Q: A phenylalanine sits in a loop beside a helix and a strand at this site on DsrE, a bacterial sulfur reduction protein. What does such a surface want from a 71-residue minibinder?

The target sequence is: MAKILAVATHATDDPTKSTLAFVTAVGALGANKEVGIALVGEGAYLLKESVANAIHGVGFPPLPELIEKVVEGNVPVYV

The starting binder is: QIIDPDDGTLIITIDEDGNVTAYGATVDPEEMERLIELAEAALESEEGMQEFLNEAADLEDVDEIIIEING

Here is the predicted structure of the unmutated complex.
């Protein structure tokens, strides 16, 4: 089975895209796949509480909720 | 950018406009097209994301999948 790495390179004004790295990781946990997250450049801002609290993608949970699941799932987050 | 197809690495890139492209590991063209369609659906829901990840991870010649979100 393949290992998955989700890389976020930007914090965007599109909330759905901004949460996608974390959505990918949570989806991988649900599918029992190995996954990690790399936050590169402006993507590192997604971990700032004030930024994360403003991010909620359409059709997905809000970013703080996704981050909680990533932490609970022991998904490595590289910055 | 360093892409090493000998390692079985597949790179899926999602750009600012939501366009999906795929690079890397040698994958059948029909399978690549299907993966791109699944990745586009993955942008809409958690269920779509799980379907995409299951399909991509089951590819025989792929050992790593890198999903770059440039949004």
């Amino acid at each position: 089975m393949a290992k998955i790495l989700a890389v976020a390179t930007h914090a965007t004004d599109d909330p759905t895209k901004s949460t996608l790295a974390f959505v990918t990781a949570v989806g991988a946990l649900g599918a029992n796949k190995e996954v990690g997250i790399a936050l590169v450049g402006e993507g590192a801002y997604l971990l700032k509480e004030s930024v994360a609290n403003a991010i909620h993608g359409v059709g997905f949970p809000p970013l703080p909720e996704l981050i909680e699941k990533v932490v609970e799932g022991n998904v490595p987050v590289y910055v | 950018q360093i892409i090493d197809p000998d390692d079985g690495t597949l790179i899926i890139t999602i750009d600012e406009d939501g366009n999906v492209t795929a690079y890397g590991a040698t994958v059948d063209p029909e399978e690549m097209e299907r993966l791109i369609e699944l990745a586009e659906a993955a942008l809409e829901s958690e269920e779509g994301m799980q379907e995409f990840l299951n399909e991509a991870a089951d590819l025989e010649d792929v050992d790593e999948i890198i999903i770059e979100i440039n949004g």

A: Every structure and binding outcome here is computed, not measured. In the starting model, binder I65, I67 and I69 pair through their backbones with the target stretch from K3 to T9. Binder L43, M49 and L53 rest against the target helix, E46 lies against target P61 and that phenylalanine, F60, and D58 forms a salt bridge with target K33.

Q: Are the binder substitutions E46->D and D63->F likely to strengthen binding?

A: No, they are predicted to weaken it greatly. The mutant cannot be placed reliably, so its contacts are unknown. Shortening E46 may withdraw it from target F60 and P61, or a large ring may not suit loop position 63, whose backbone bonds to target K3.

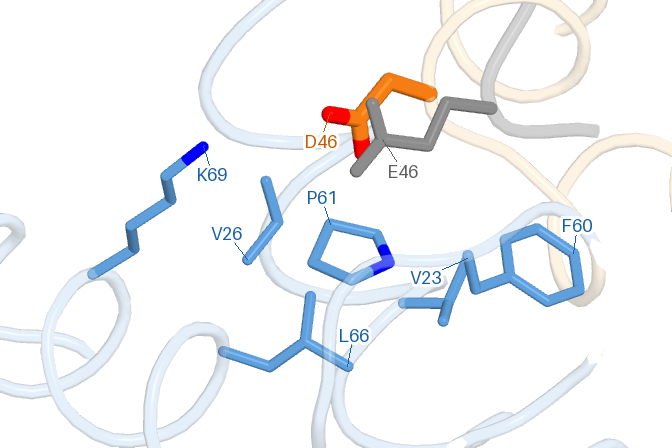
E46->D is overlaid on the earlier pose near target F60 and P61, with the old side chain gray, the new one orange and target residues blue. These views use one predicted model apiece and draw its polar contacts as dashes; a bond that most other predictions lack is treated as absent in the text.

Q: Does N54->Y with D63->L improve on the starting design?

A: No, a large regression is predicted, again without a dependable pose. Binder N54 only grazes target A31 and K33. Both mutants so far make position 63 hydrophobic, which casts suspicion on that change without isolating it.

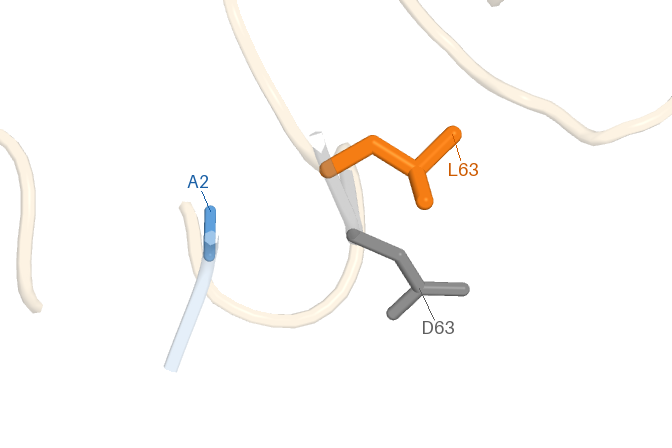
D63->L is overlaid on the earlier pose beside target A2.

Q: How do Q50->R, D63->E and E68->D alter recognition of the target?

A: Predicted recognition is essentially unchanged. Binder position 50 still skims target G27 and G30, 63 keeps its backbone bond to K3, and 68 hardly reaches V7. The starting design remains the incumbent, the best so far and the base for the next mutant.

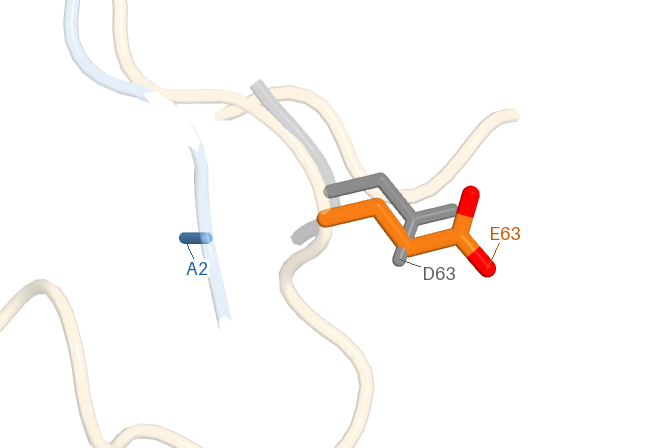
D63->E is shown beside target A2.

Q: Are D17->W, D58->Y and G71->Y likely to tighten binding?

A: No, they are expected to weaken it severely, and no trustworthy pose emerges. Tyrosine cannot reproduce the salt bridge from binder D58 to target K33. Bulky rings may also fit poorly at 17, near target K17, and at 71, whose backbone bonds to target T12.

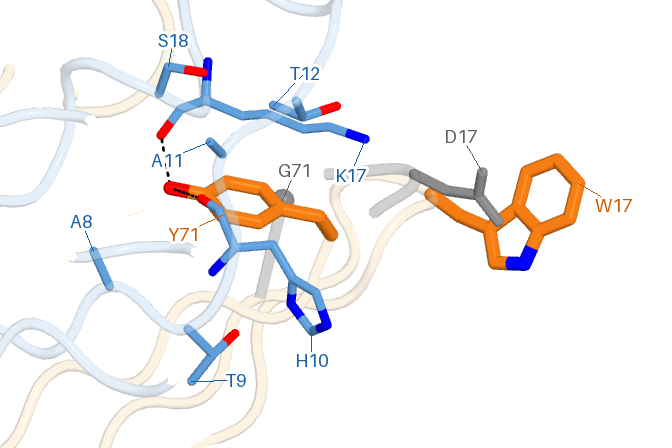
G71->Y and D17->W are shown with target T9, H10, T12 and K17.

Q: Is the mutant with E44->G, L53->H and I65->V an improvement?

A: No, it is a steep predicted regression with no settled pose. Binder L53 nestles against target T24, G27 and A28, where polar histidine plausibly fits badly. Yet E44, near target F60, and I65, against target A2 and I4, change too, so the cause is uncertain.

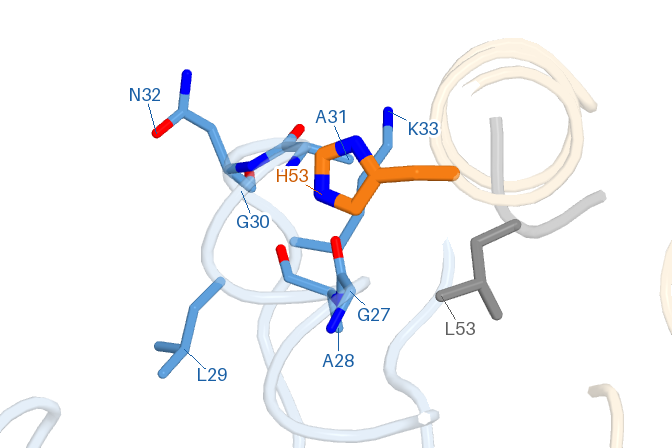
L53->H is overlaid on the earlier pose near target G27, A28 and A31.

Q: What do E44->R and E46->L do to recognition?

A: Recognition improves in the prediction, and this mutant becomes the incumbent. Binder position 46 trades target F60 and P61 for V23 and V26, nonpolar partners well suited to leucine. Binder Q50 also settles against target G30 and A31. R44 stays peripheral, so L46 seems the likelier contributor, though neither is tested alone.

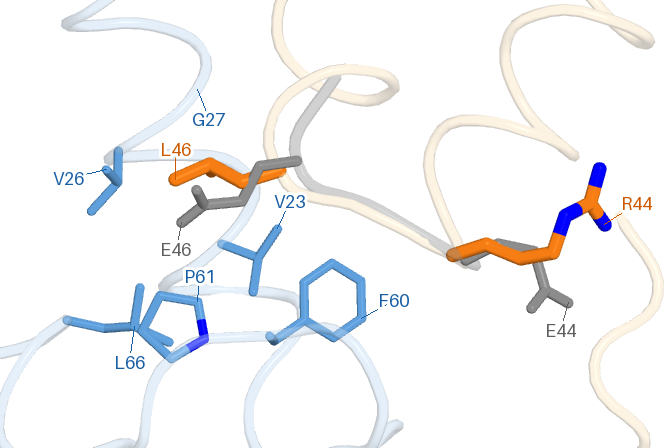
E46->L and E44->R are shown with target V23, V26, F60 and P61.

Q: Is I65->W with I67->L expected to strengthen binding?

A: No, much weaker binding is expected. The strand's backbone bonds survive and L67 reaches target T24, but W65 keeps target I4 while losing A2. Binder L53 also loses target I4, and Q50 loses G30 and A31, suggesting that the bulkier strand displaces the binder's helix.

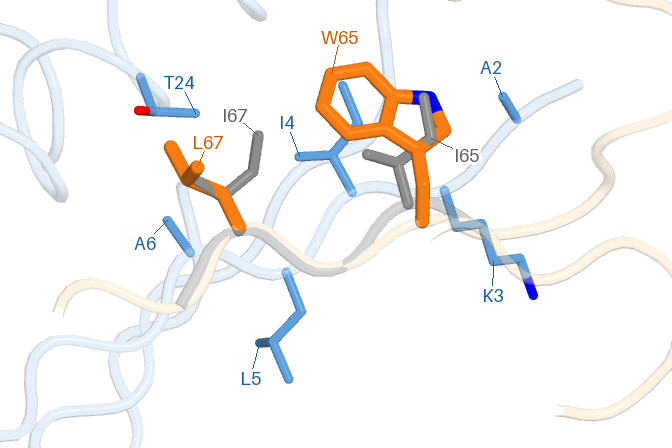
I65->W and I67->L are shown with target A2 through A6 and T24.

Q: Do P5->A, N54->S and D63->E add up to an improvement?

A: Yes, a predicted improvement, and all three carry forward. The contacts do not explain it: binder position 5 has no steady partner, 54 still brushes target A31 and K33, and 63 keeps its backbone bond to K3.

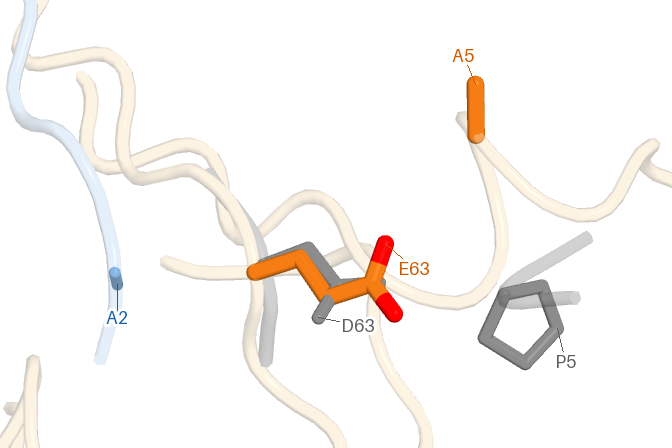
D63->E and P5->A are shown with target A2.

Q: How does recognition respond to D17->Q and Q50->Y?

A: It worsens in the model. The incumbent's Q50 lies across target G27, G30 and A31 and hydrogen-bonds to the G30 backbone. Tyrosine loses that bond and G27, so a slender amide may suit this flat patch better. Binder position 17 stays marginal, while I69 gains target K17 and I14 loses target L20.

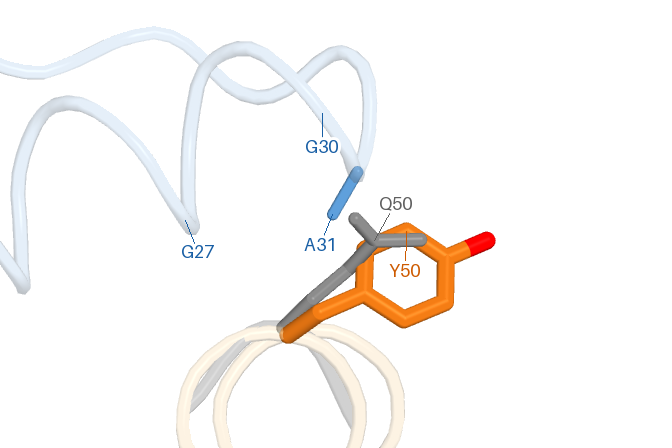
Q50->Y is shown with target G27, G30 and A31.

Q: Are E16->M and V62->A predicted to strengthen binding?

A: No, they are predicted to weaken it greatly. M16 spreads over target T16, K17 and L20, but the backbone hydrogen bond to K17 disappears. A62, like valine, scarcely meets target A2. Binder I66 gains target L5, while I14 loses L20 and I69 loses A21, so the new packing may come at the expense of the existing fit.

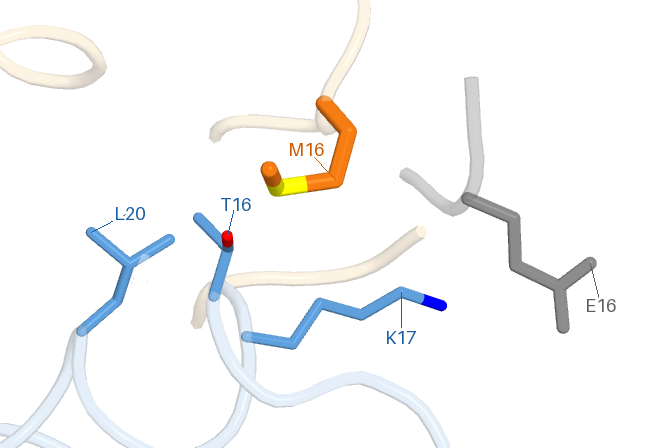
E16->M is shown near target T16, K17 and L20, with the old binder overlaid on the new pose.

Q: Does E16->D with E63->R improve on the incumbent?

A: No, it is a predicted regression. Both positions keep their backbone bonds, and D16 even adds a salt bridge to target K17. The loss of binder I14's contact with target L20, or the charge reversal at 63, may outweigh that gain.

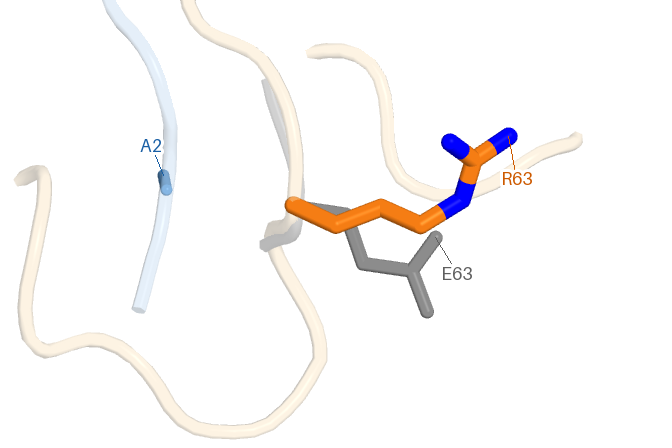
E63->R is shown beside target A2.

Q: How do V62->L and I65->V affect recognition?

A: Modelled recognition improves, making this the incumbent. L62 lightly touches target M1 as well as A2. V65 gives up packing against target A2 and I4 but holds the backbone bonds to K3 and L5. A compact, strand-favoring valine may let the strands sit together more easily, though the contacts offer no clear reason.

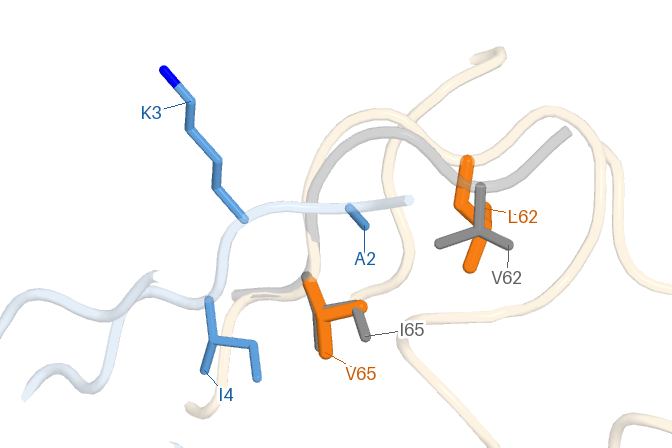
I65->V and V62->L are shown with target A2, K3 and I4.

Q: Are L43->M and E64->L likely to strengthen binding?

A: No, modelled binding weakens sharply. M43 still meets target L20, and position 64 goes from glancing contacts to packing against target K3, so the cause is not evident. Leucine's shape may matter at 43, or an acid near that lysine at 64.

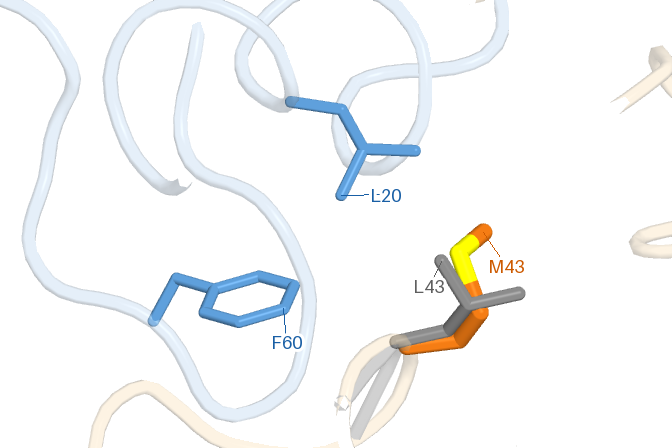
L43->M is shown with target L20 and F60.

Q: Does Q50->E with E63->D represent an improvement?

A: No, the prediction is a regression. E50 retains target G27 and G30 but loses A31, and a charge may be unwelcome on that uncharged patch. D63 keeps the backbone bond to target K3, although its shorter side chain could also contribute.

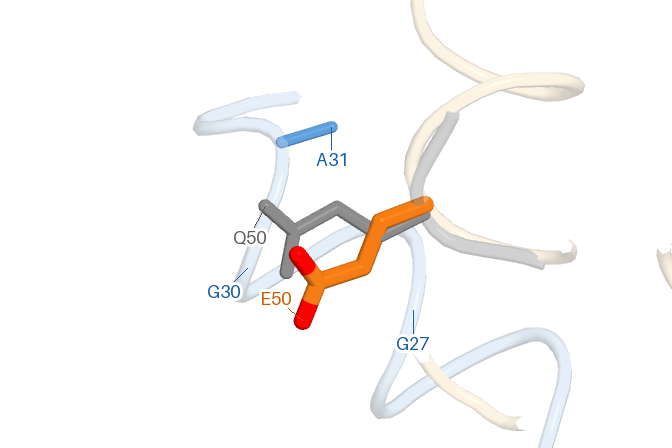
Q50->E is shown with target G27, G30 and A31.

Q: What happens to recognition with V65->L and E68->Q?

A: It is predicted to worsen. L65 adds packing against target I4, and binder L62 against A2, while position 68 still only skims V7. Leucine's lower preference for strands, or the lost charge at 68, may offset the extra contact.

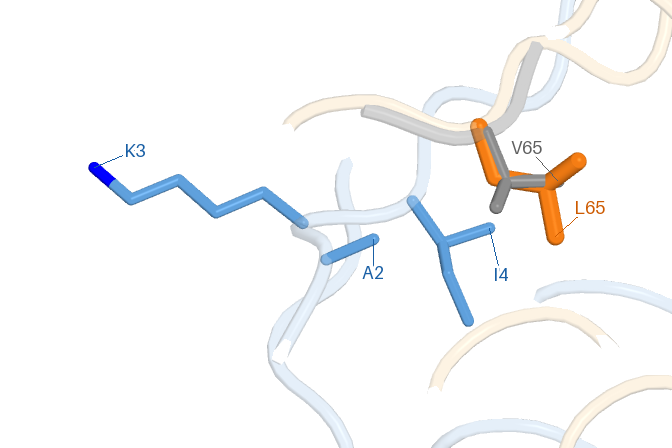
V65->L is shown with target A2, K3 and I4.

Q: Can L43->I and E63->M be expected to strengthen binding?

A: No, computed binding falls steeply. I43 still rests on target L20 and M63 still bonds to the K3 backbone, leaving the drop unexplained. It does echo the other mutants that replace L43 or make 63 hydrophobic.

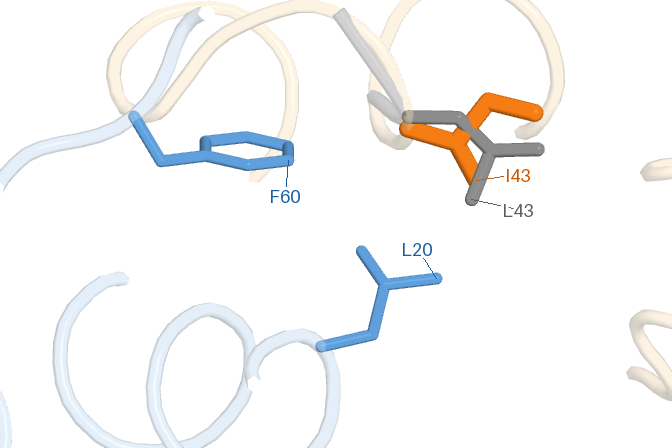
L43->I is shown with target L20 and F60.

Q: Which design is best overall?

A: The incumbent carrying P5->A, E44->R, E46->L, N54->S, V62->L, D63->E and I65->V. It is predicted to bind far better than the start, with a confidently modelled interface.

Its sequence is: QIIDADDGTLIITIDEDGNVTAYGATVDPEEMERLIELAEAALRSLEGMQEFLSEAADLEDLEEVIIEING

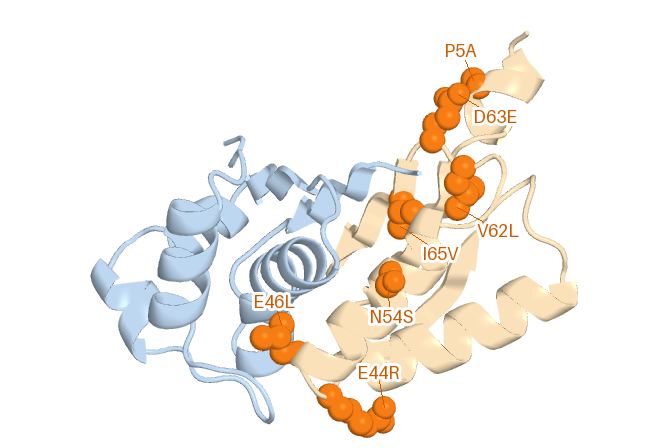
The final complex shows the target in pale blue and the binder in pale orange, with side chains that differ from the start as orange spheres.

Q: So what does this target want from a binder?

A: The predictions favor a paired strand beside a nonpolar helical face. Binder E63, V65, I67 and I69 make backbone bonds along target K3 to T9. Binder L43, L46, M49 and L53 cover the target helix from L20 to A28, with L46 on V23 and V26. Neutral Q50 lies over target G27, G30 and A31, while D58 pairs with target K33 and E16 keeps a backbone bond to target K17.

Because substitutions come in groups, preferences at single positions are inferences. They point to leucine at binder positions 43, 46 and 53, glutamine at 50, glutamate at 16 and 63, and compact valine at 65. They argue against hydrophobic or positive residues at 63, bulk at 65, removing the acid at 58, and adding contacts that cost the packing already in place.